Nanobody design against a Paenibacillus phosphatase

The target was a probable 2-phosphosulfolactate phosphatase from Paenibacillus.

Target sequence: MQVDVIASVNEARAIELANRTVIVIDVLRATSTIITALAHGASGILPVETVQQAKQAARDGDITGGERNCKKIPGFDAGNSPFEYMGESVYGKRVVLTTSNGTRAIHKASKADVILAGAFLNASECARTAYQLRKDIAVLCAGTQDEFAFEDALCAGLIVAELFRLGRQEQEMRTNDLGSILVSAYRHHEGAIPEALLACSGGMRLAKLGYANDVEYCAGIDTVSVVPVWVQQMMLPFAT

Starting nanobody, numbered sequentially along the chain: EVQLVESGGGLVQAGGSLRLSCVASGITLENNLNAWYRQPPGNERDWVATIANGIPVFADSVKGRFTVSRDNAKNTLYLQMNSLEPEDTATYYCWDARHRIWGQGTLVTVSS

Predicted complex (target, then binder):
């Protein structure tokens, strides 16, 4: 089984994602928010790339959510803080979500056989689900403003490490040079992930805007087991 | 055996207080996302509160009246319910998002 890490959406080519399970990662905050909303009983997440697309797609009873520059979009029901998706406001409702990076990453992966959303929150279950699908895996980091993001890369390192653990004594596991380096980077920060995320550029930006609690929440490892899967242009809970 | 067991429910007068407990066995609650839900008679299950990374979040209907906490040494989730109202009458369930398991529930009846 081959597991390759792609550092940002700009580095991904559709042909490199074909015939694979793609794990999309946007730790701060898009994939963490998607996972949290589905864990609290959202019926599905409709990720769209633009504010106009979100406004056009929204129906009565939907929750509109999203951010630009880490701030809630004017007129939307919610921003991109996971804490806004823990309530009765999402239960049984579709969430129409647009973010600067994570929703573009999901759409970039459209040629993949399977698309999963991963974060620290569901890392082990996400890895286990991808492993059991018996396809080669691409771990696609969304990045920040289409550039490398420290938090996504650390999470990718954790997911690669979990996939190698699952494959040990069962099959040959291979990764690219980026995957190998990021496993080492994750292990260097293991036991101090919240501190590492608060110190990175994405975490510092969120903390300055009053979202330090979001960073600490998103740094939690294996706090939920919901694995979002892309089905008919929506993120839904993977059936186990 | 993995299970969550709620206790502390019962009959209470409006304005009264109850503390619910949810004891986990076969799993560890520490660092997990945990929640309380409730199901009023004849209605769907409603979210009450979540605790994640020590940070509590509450439904608007209970905010300021309820608190949620976790004792990791006892592997127990708590819901402290104050200023109870008849509308709080429900079966209360605890939930663990890591293992995706529910308790069997404990009945709370608030009389006027």
């Amino acid at each position: 089984m081959q597991v390759d890490v792609i550092a940002s959406v700009n580095e991904a080519r559709a042909i490199e994602l074909a015939n694979r399970t793609v794990i999309v990662i946007d730790v701060l905050r898009a994939t963490s928010t998607i996972i949290t909303a589905l864990a609290h009983g959202a019926s599905g997440i409709l990720p769209v790339e633009t504010v106009q697309q979100a406004k056009q797609a929204a129906r009565d009873g939907d929750i509109t959510g999203g951010e630009r520059n880490c701030k809630k979009i004017p007129g939307f029901d919610a921003g991109n803080s996971p804490f806004e998706y823990m309530g009765e406001s999402v239960y049984g409702k579709r969430v129409v979500l647009t973010t600067s990076n994570g929703t573009r990453a999901i759409h970039k992966a459209s040629k993949a056989d399977v698309i999963l959303a991963g974060a620290f929150l569901n890392a082990s279950e996400c890895a286990r689900t991808a492993y059991q699908l018996r396809k080669d895996i691409a771990v696609l980091c969304a990045g920040t403003q289409d550039e490398f993001a420290f938090e996504d890369a650390l999470c990718a390192g954790l997911i690669v490490a979990e996939l190698f653990r699952l494959g040990r004594q069962e099959q040959e596991m291979r990764t690219n040079d980026l995957g190998s380096i990021l496993v080492s980077a994750y292990r260097h920060h293991e036991g101090a992930i919240p501190e590492a995320l608060l110190a990175c550029s994405g975490g510092m930006r969120l903390a300055k805007l009053g979202y330090a609690n979001d960073v600490e929440y998103c740094a939690g490892i294996d706090t939920v087991s919901v694995v979002p899967v892309w089905v008919q242009q929506m993120m839904l809970p993977f059936a186990t | 055996e993995v299970q969550l067991v709620e206790s502390g429910g019962g009959l209470v007068q409006a304005g009264g207080s109850l503390r619910l407990s949810c004891v986990a066995s076969g799993i560890t609650l520490e660092n997990n996302l945990n929640a309380w839900y409730r199901q009023p008679p004849g209605n769907e299950r409603d979210w009450v509160a979540t605790i994640a990374n020590g940070i509590p979040v509450f439904a608007d209907s209970v905010k300021g009246r309820f608190t949620v906490s976790r004792d990791n040494a006892k592997n127990t989730l708590y819901l402290q319910m104050n200023s109870l109202e008849p509308e709080d009458t429900a079966t209360y369930y605890c939930w663990d998002a890591r293992h995706r398991i529910w308790g069997q529930g404990t009945l709370v009846t608030v009389s006027s």

All structures and changes in binding described here were computed, not measured.

The first candidate combined T50H and V57N in CDR2. The binder's Thr50 had hydrogen-bonded to target His40 and packed against Met86, while Val57 lay against target Phe83 and Met86. Carrying both swaps, the nanobody was probably a far weaker binder than the starting design, which remained the template. No reliable pose emerged. A bulkier residue beside His40 or a polar amide on a hydrophobic patch could each have been responsible.

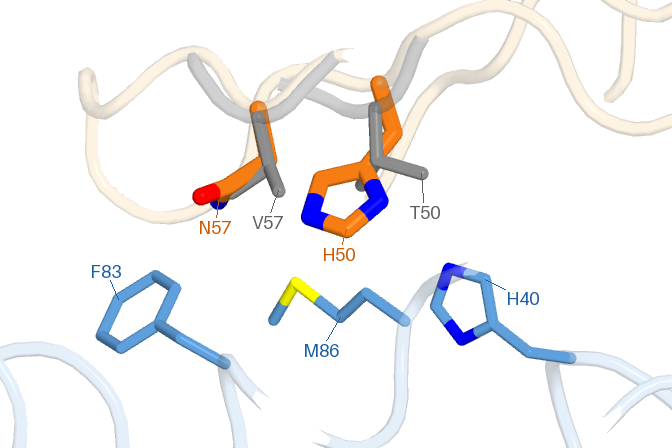
T50H and V57N overlaid on the template's pose near target His40, Phe83 and Met86, with old side chains gray, new ones orange and target residues blue. Each close-up shows one of several predicted models, with close polar atoms joined by dashes; the text goes by what most predictions agree on, which may be fewer bonds.

Next came L33F with R98F. Leu33 in CDR1 had nestled among target His40, Tyr217, Thr223 and Val224, pairing backbones with Thr223. Arg98 in CDR3 had hydrogen-bonded to the backbone of target Asp222 and, through a backbone group, to Ser225. The predicted outcome was a greatly destabilized complex, with no dependable pose. Phenylalanine may have crowded the leucine's site, and it cannot donate arginine's side-chain hydrogen bonds, but the effects were not separated.

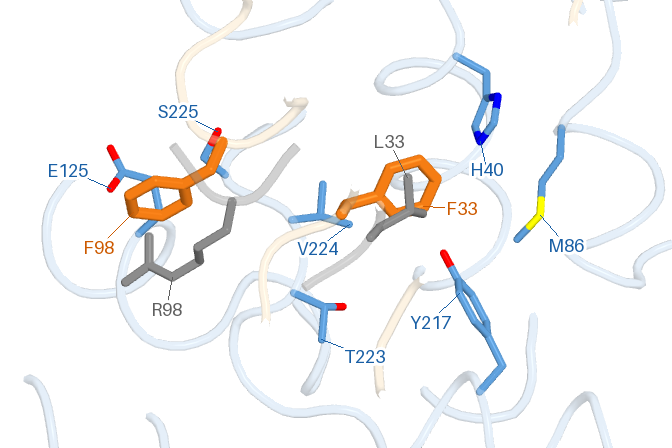
L33F and R98F near target His40, Tyr217, Thr223, Val224 and Ser225.

N53L changed a CDR2 asparagine that only grazed target Glu216 and Tyr217. This variant's modelled grip on the target was far looser than before. It could not be placed with confidence, and the asparagine's faint contacts did not explain so large a loss.

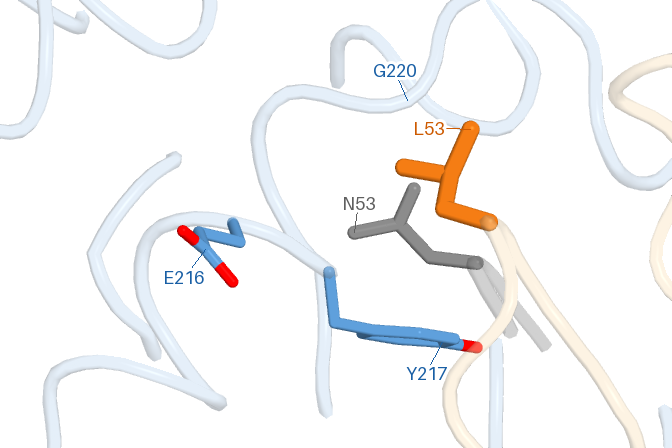
N53L beside target Glu216, Tyr217 and Gly220.

R98K shortened the CDR3 side chain that reached target Asp222, keeping its positive charge. In the prediction, the variant seemed to bind less strongly than the template. Lys98 kept the backbone hydrogen bond to target Ser225 but lost contact with Asp222, which suggested that lysine made this contact less readily than arginine.

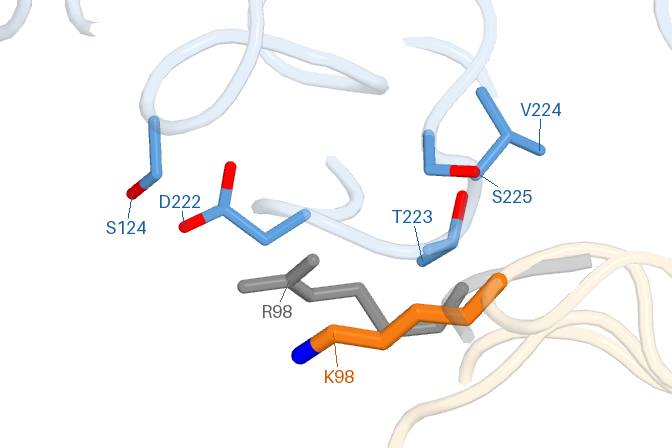
R98K with target Asp222, Thr223 and Ser225.

N32F put an aromatic ring in CDR1, where Asn32 had brushed target Asp222 and Thr223. With this swap, the nanobody was predicted to be a much weaker binder than the template. No trustworthy pose was found. Possibly the ring was too large for a polar edge next to the binder's Leu33.

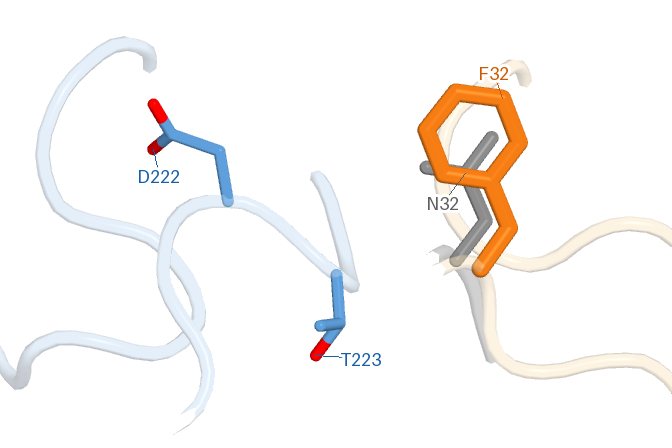
N32F next to target Asp222 and Thr223.

A97G removed a methyl group from CDR3. Ala97 had packed against target Val224 and hydrogen-bonded through its backbone to Ser225. The computed outcome was a more stable complex, and this candidate became the template. Gly97 gave up the Val224 contact but still paired backbones with Ser225, and the binder's Ala52 gained contact with target Met86. Glycine's small size and flexibility may have let the nanobody settle more comfortably.

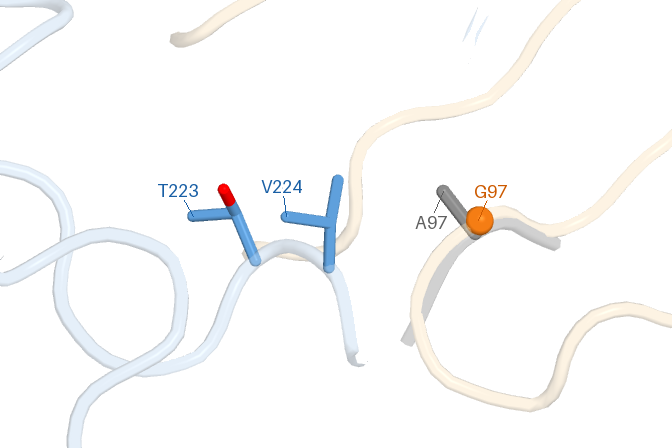
A97G near target Thr223 and Val224.

G54R and I55F were then made together in CDR2. Gly54 had no lasting target contact, and Ile55 rested on target Phe83 and Asn213. The variant's predicted grip was tighter than before, so both swaps joined A97G in the template. Arg54 formed a salt bridge with target Glu216, while Phe55 kept the isoleucine's partners and also reached Glu216. Charge pairing and broader packing were both plausible contributors, and neither was tested alone.

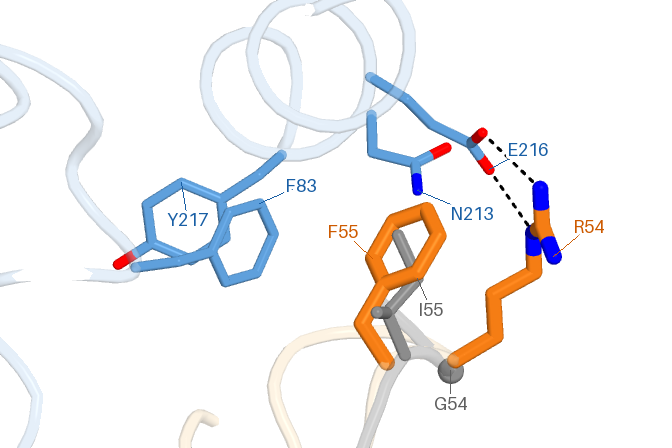
G54R and I55F with target Phe83, Asn213, Glu216 and Tyr217.

The following candidate paired N32S with R98K, changing the binder's light touch on target Asp222 and Thr223 and its arginine contact with Asp222. It appeared, by prediction, to bind about as strongly as the template, which was kept. Ser32 just reached Thr223, and this time Lys98 reproduced the arginine's contacts. Lysine could apparently serve in this setting, and a small polar residue was tolerated at position 32.

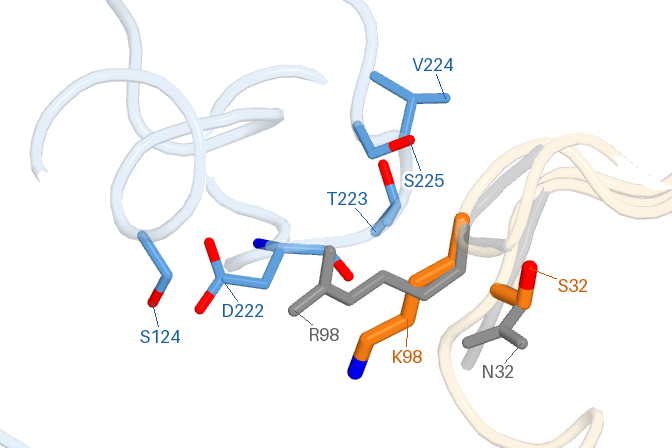
N32S and R98K, shown with target Asp222, Thr223 and Ser225.

A52V and N53L enlarged the hydrophobic surface of CDR2. Ala52 had packed against target Met86 and Tyr217, and Asn53 skimmed Glu216. Carrying the pair, the nanobody was expected to be a weaker binder than the template. Yet contacts grew: Val52 added target Thr223, Leu53 met Tyr217, Gly220 and Thr223, and the binder's Arg54 and Phe55 gained contacts with Asn213 and Tyr217, respectively. The extra bulk may have shifted the loop without improving its fit.

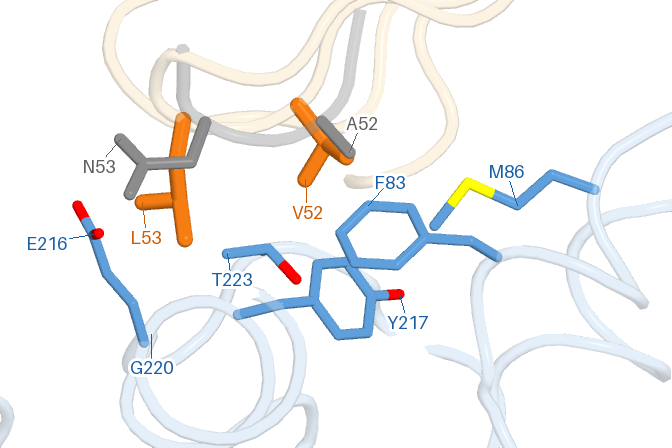
A52V and N53L among target Met86, Tyr217, Gly220 and Thr223.

A52V was then tried alone, replacing the alanine that touched target Met86 and Tyr217. The modelled outcome was a destabilized complex. Val52 kept Tyr217 but traded Met86 for Thr223, and the binder's framework Trp47 lost its hydrogen bond to the Met86 backbone. Arg54 and Phe55 again picked up Asn213 and Tyr217. Valine alone thus sufficed for a loss, probably because its branched side chain was too big for the site.

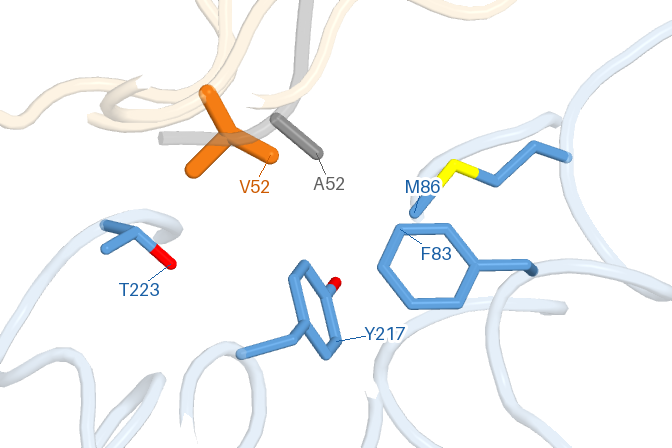
A52V with target Phe83, Met86, Tyr217 and Thr223.

E30R reversed the charge of a CDR1 residue with no consistent target contact, and came with R98K at the contact with target Asp222. The computed grip was essentially no tighter or looser than before, and the template stood. Arg30 found no partner. Lys98 packed against Asp222 without hydrogen-bonding to it, and the binder's Trp47 lost its bond to target Met86, so neither bond appeared essential.

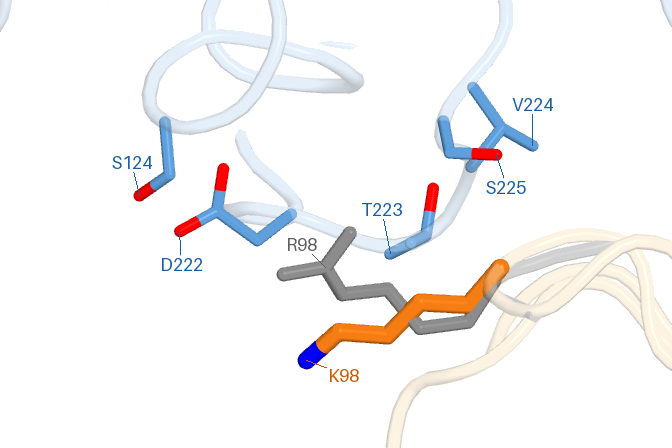
R98K near target Asp222, Val224 and Ser225.

N53L and R98K were combined next, replacing the binder residues that grazed target Glu216 and bonded to Asp222. The variant was predicted to bind about as strongly as the template and was not adopted. Leu53 lay against target Tyr217 and Lys98 kept the arginine's contacts, though Trp47 again lost its Met86 bond. Each swap had been unfavorable in the starting design, so the improved template may have been more forgiving.

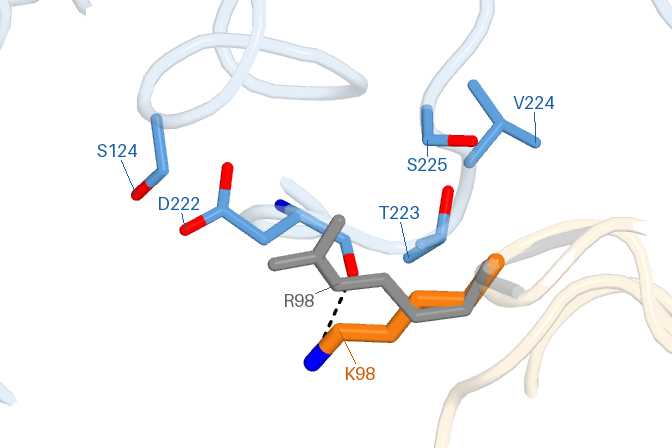
R98K alongside target Asp222, Thr223 and Ser225.

Another candidate joined A52V, at the contact with target Met86 and Tyr217, to R98K, at the contact with Asp222. With both, the nanobody was probably a far weaker binder than the template. Val52 and its neighbors rearranged as with A52V alone, and Lys98 made no hydrogen bond to Asp222. The predicted loss exceeded that of A52V alone, hinting that lysine became costly once CDR2 fitted poorly.

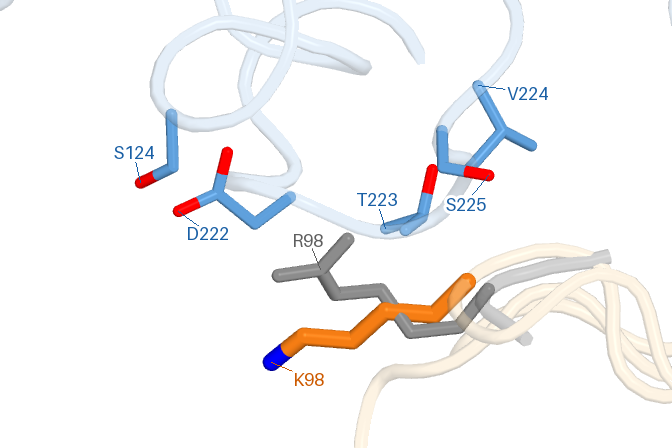
R98K with target Asp222, Thr223, Val224 and Ser225.

G97N added a side chain where the binder's glycine paired backbones with target Ser225. The predicted outcome was a strongly destabilized complex. Asn97 hydrogen-bonded to the backbone of target Ala39, touched Val224 and kept a bond to Ser225, but the direct backbone pairing disappeared, as did the binder's Trp95 contact with Ala39 and its Trp47 bond to Met86. With glycine ahead of both alanine and asparagine, this position seemed to have little room for a side chain.

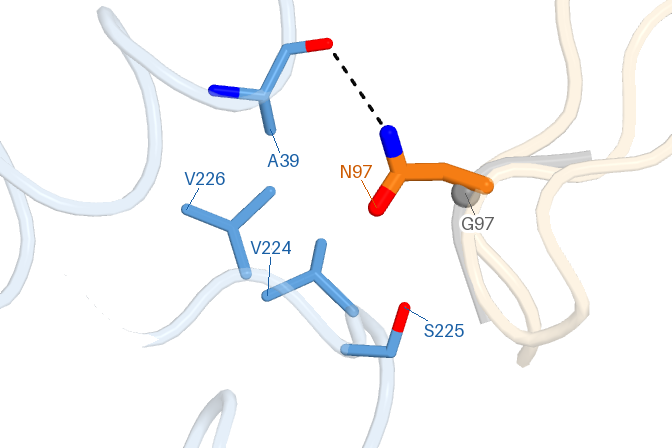
G97N among target Ala39, Val224, Ser225 and Val226.

A59P in CDR2 was tested with R100L in CDR3. Ala59 had lightly touched target Glu88, while Arg100 hydrogen-bonded to Ser225 and packed against Val226. The variant's modelled grip was much looser than before. Pro59 had no stable contact, Leu100 kept only Val226, and the binder's Trp47 bond to Met86 was absent. Losing the polar link to Ser225 may have mattered, as may proline's constraint on the backbone.

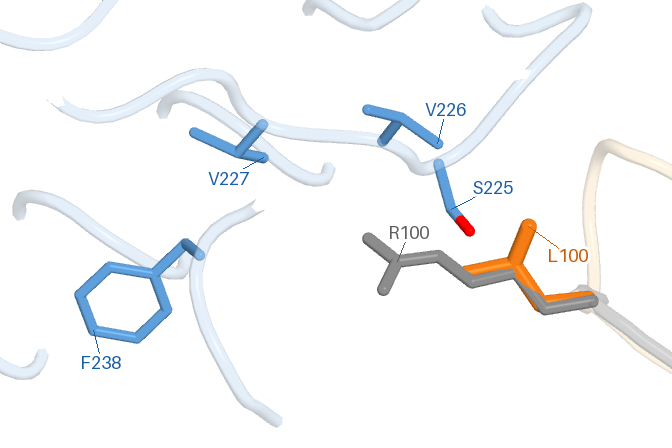
R100L near target Ser225, Val226 and Phe238.

W95I and R98L both altered CDR3, where Trp95 had leaned on target Ala39 and Arg98 bonded to Asp222. In the model, this variant seemed to bind far less strongly than the template, and it had no credible pose. Removing the broad indole ring or the charged hydrogen-bond donor could each have undermined the loop's hold.

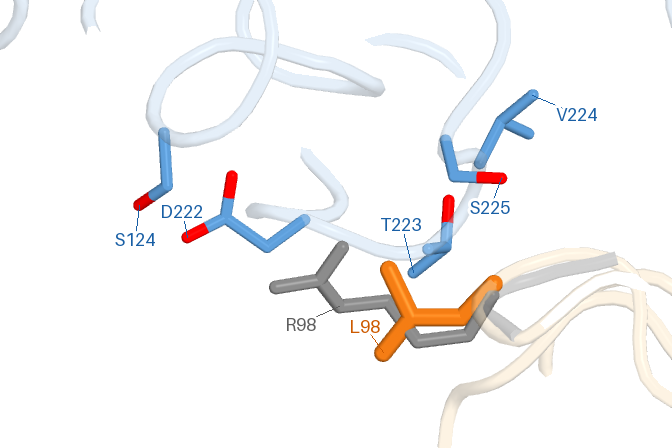
R98L beside target Asp222, Thr223 and Ser225.

The best design overall carried G54R, I55F and A97G. It was predicted to bind far better than the starting nanobody, with moderate confidence in the modelled interface.

Final sequence: EVQLVESGGGLVQAGGSLRLSCVASGITLENNLNAWYRQPPGNERDWVATIANRFPVFADSVKGRFTVSRDNAKNTLYLQMNSLEPEDTATYYCWDGRHRIWGQGTLVTVSS

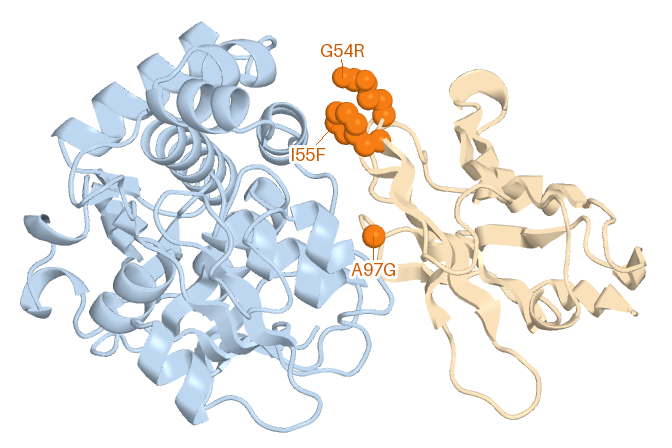
The whole final complex, with the target pale blue, the binder pale orange and the side chains that differ from the start as orange spheres.

The predictions favored a binder that lay close along target residues Asp222 to Val226. Binder Leu33 and Gly97 paired backbones with Thr223 and Ser225, and Arg98 and Arg100 supplied hydrogen bonds to Asp222 and Ser225. Position 97 did best with no side chain. Position 98 appeared to want a long, positive one, with arginine more dependable than lysine.

On the neighboring helices, the favored design had a small Ala52 against target Met86 and Tyr217, hydrophobic Phe55 and Val57 on Phe83, and a positive Arg54 opposite Glu216. Binder Thr50 hydrogen-bonded to target His40, while the aromatic Tyr37, Trp47 and Trp95 covered Tyr91, the Met86 to Glu88 stretch and Ala39, respectively.

The predictions argued against added bulk at binder positions 32, 52 and 97, even where it created contacts, and leucine at 53 brought no gain. Hydrophobic replacements for the CDR3 arginines and changes to Leu33, Thr50, Val57 or Trp95 also looked risky, although these were tested only in pairs.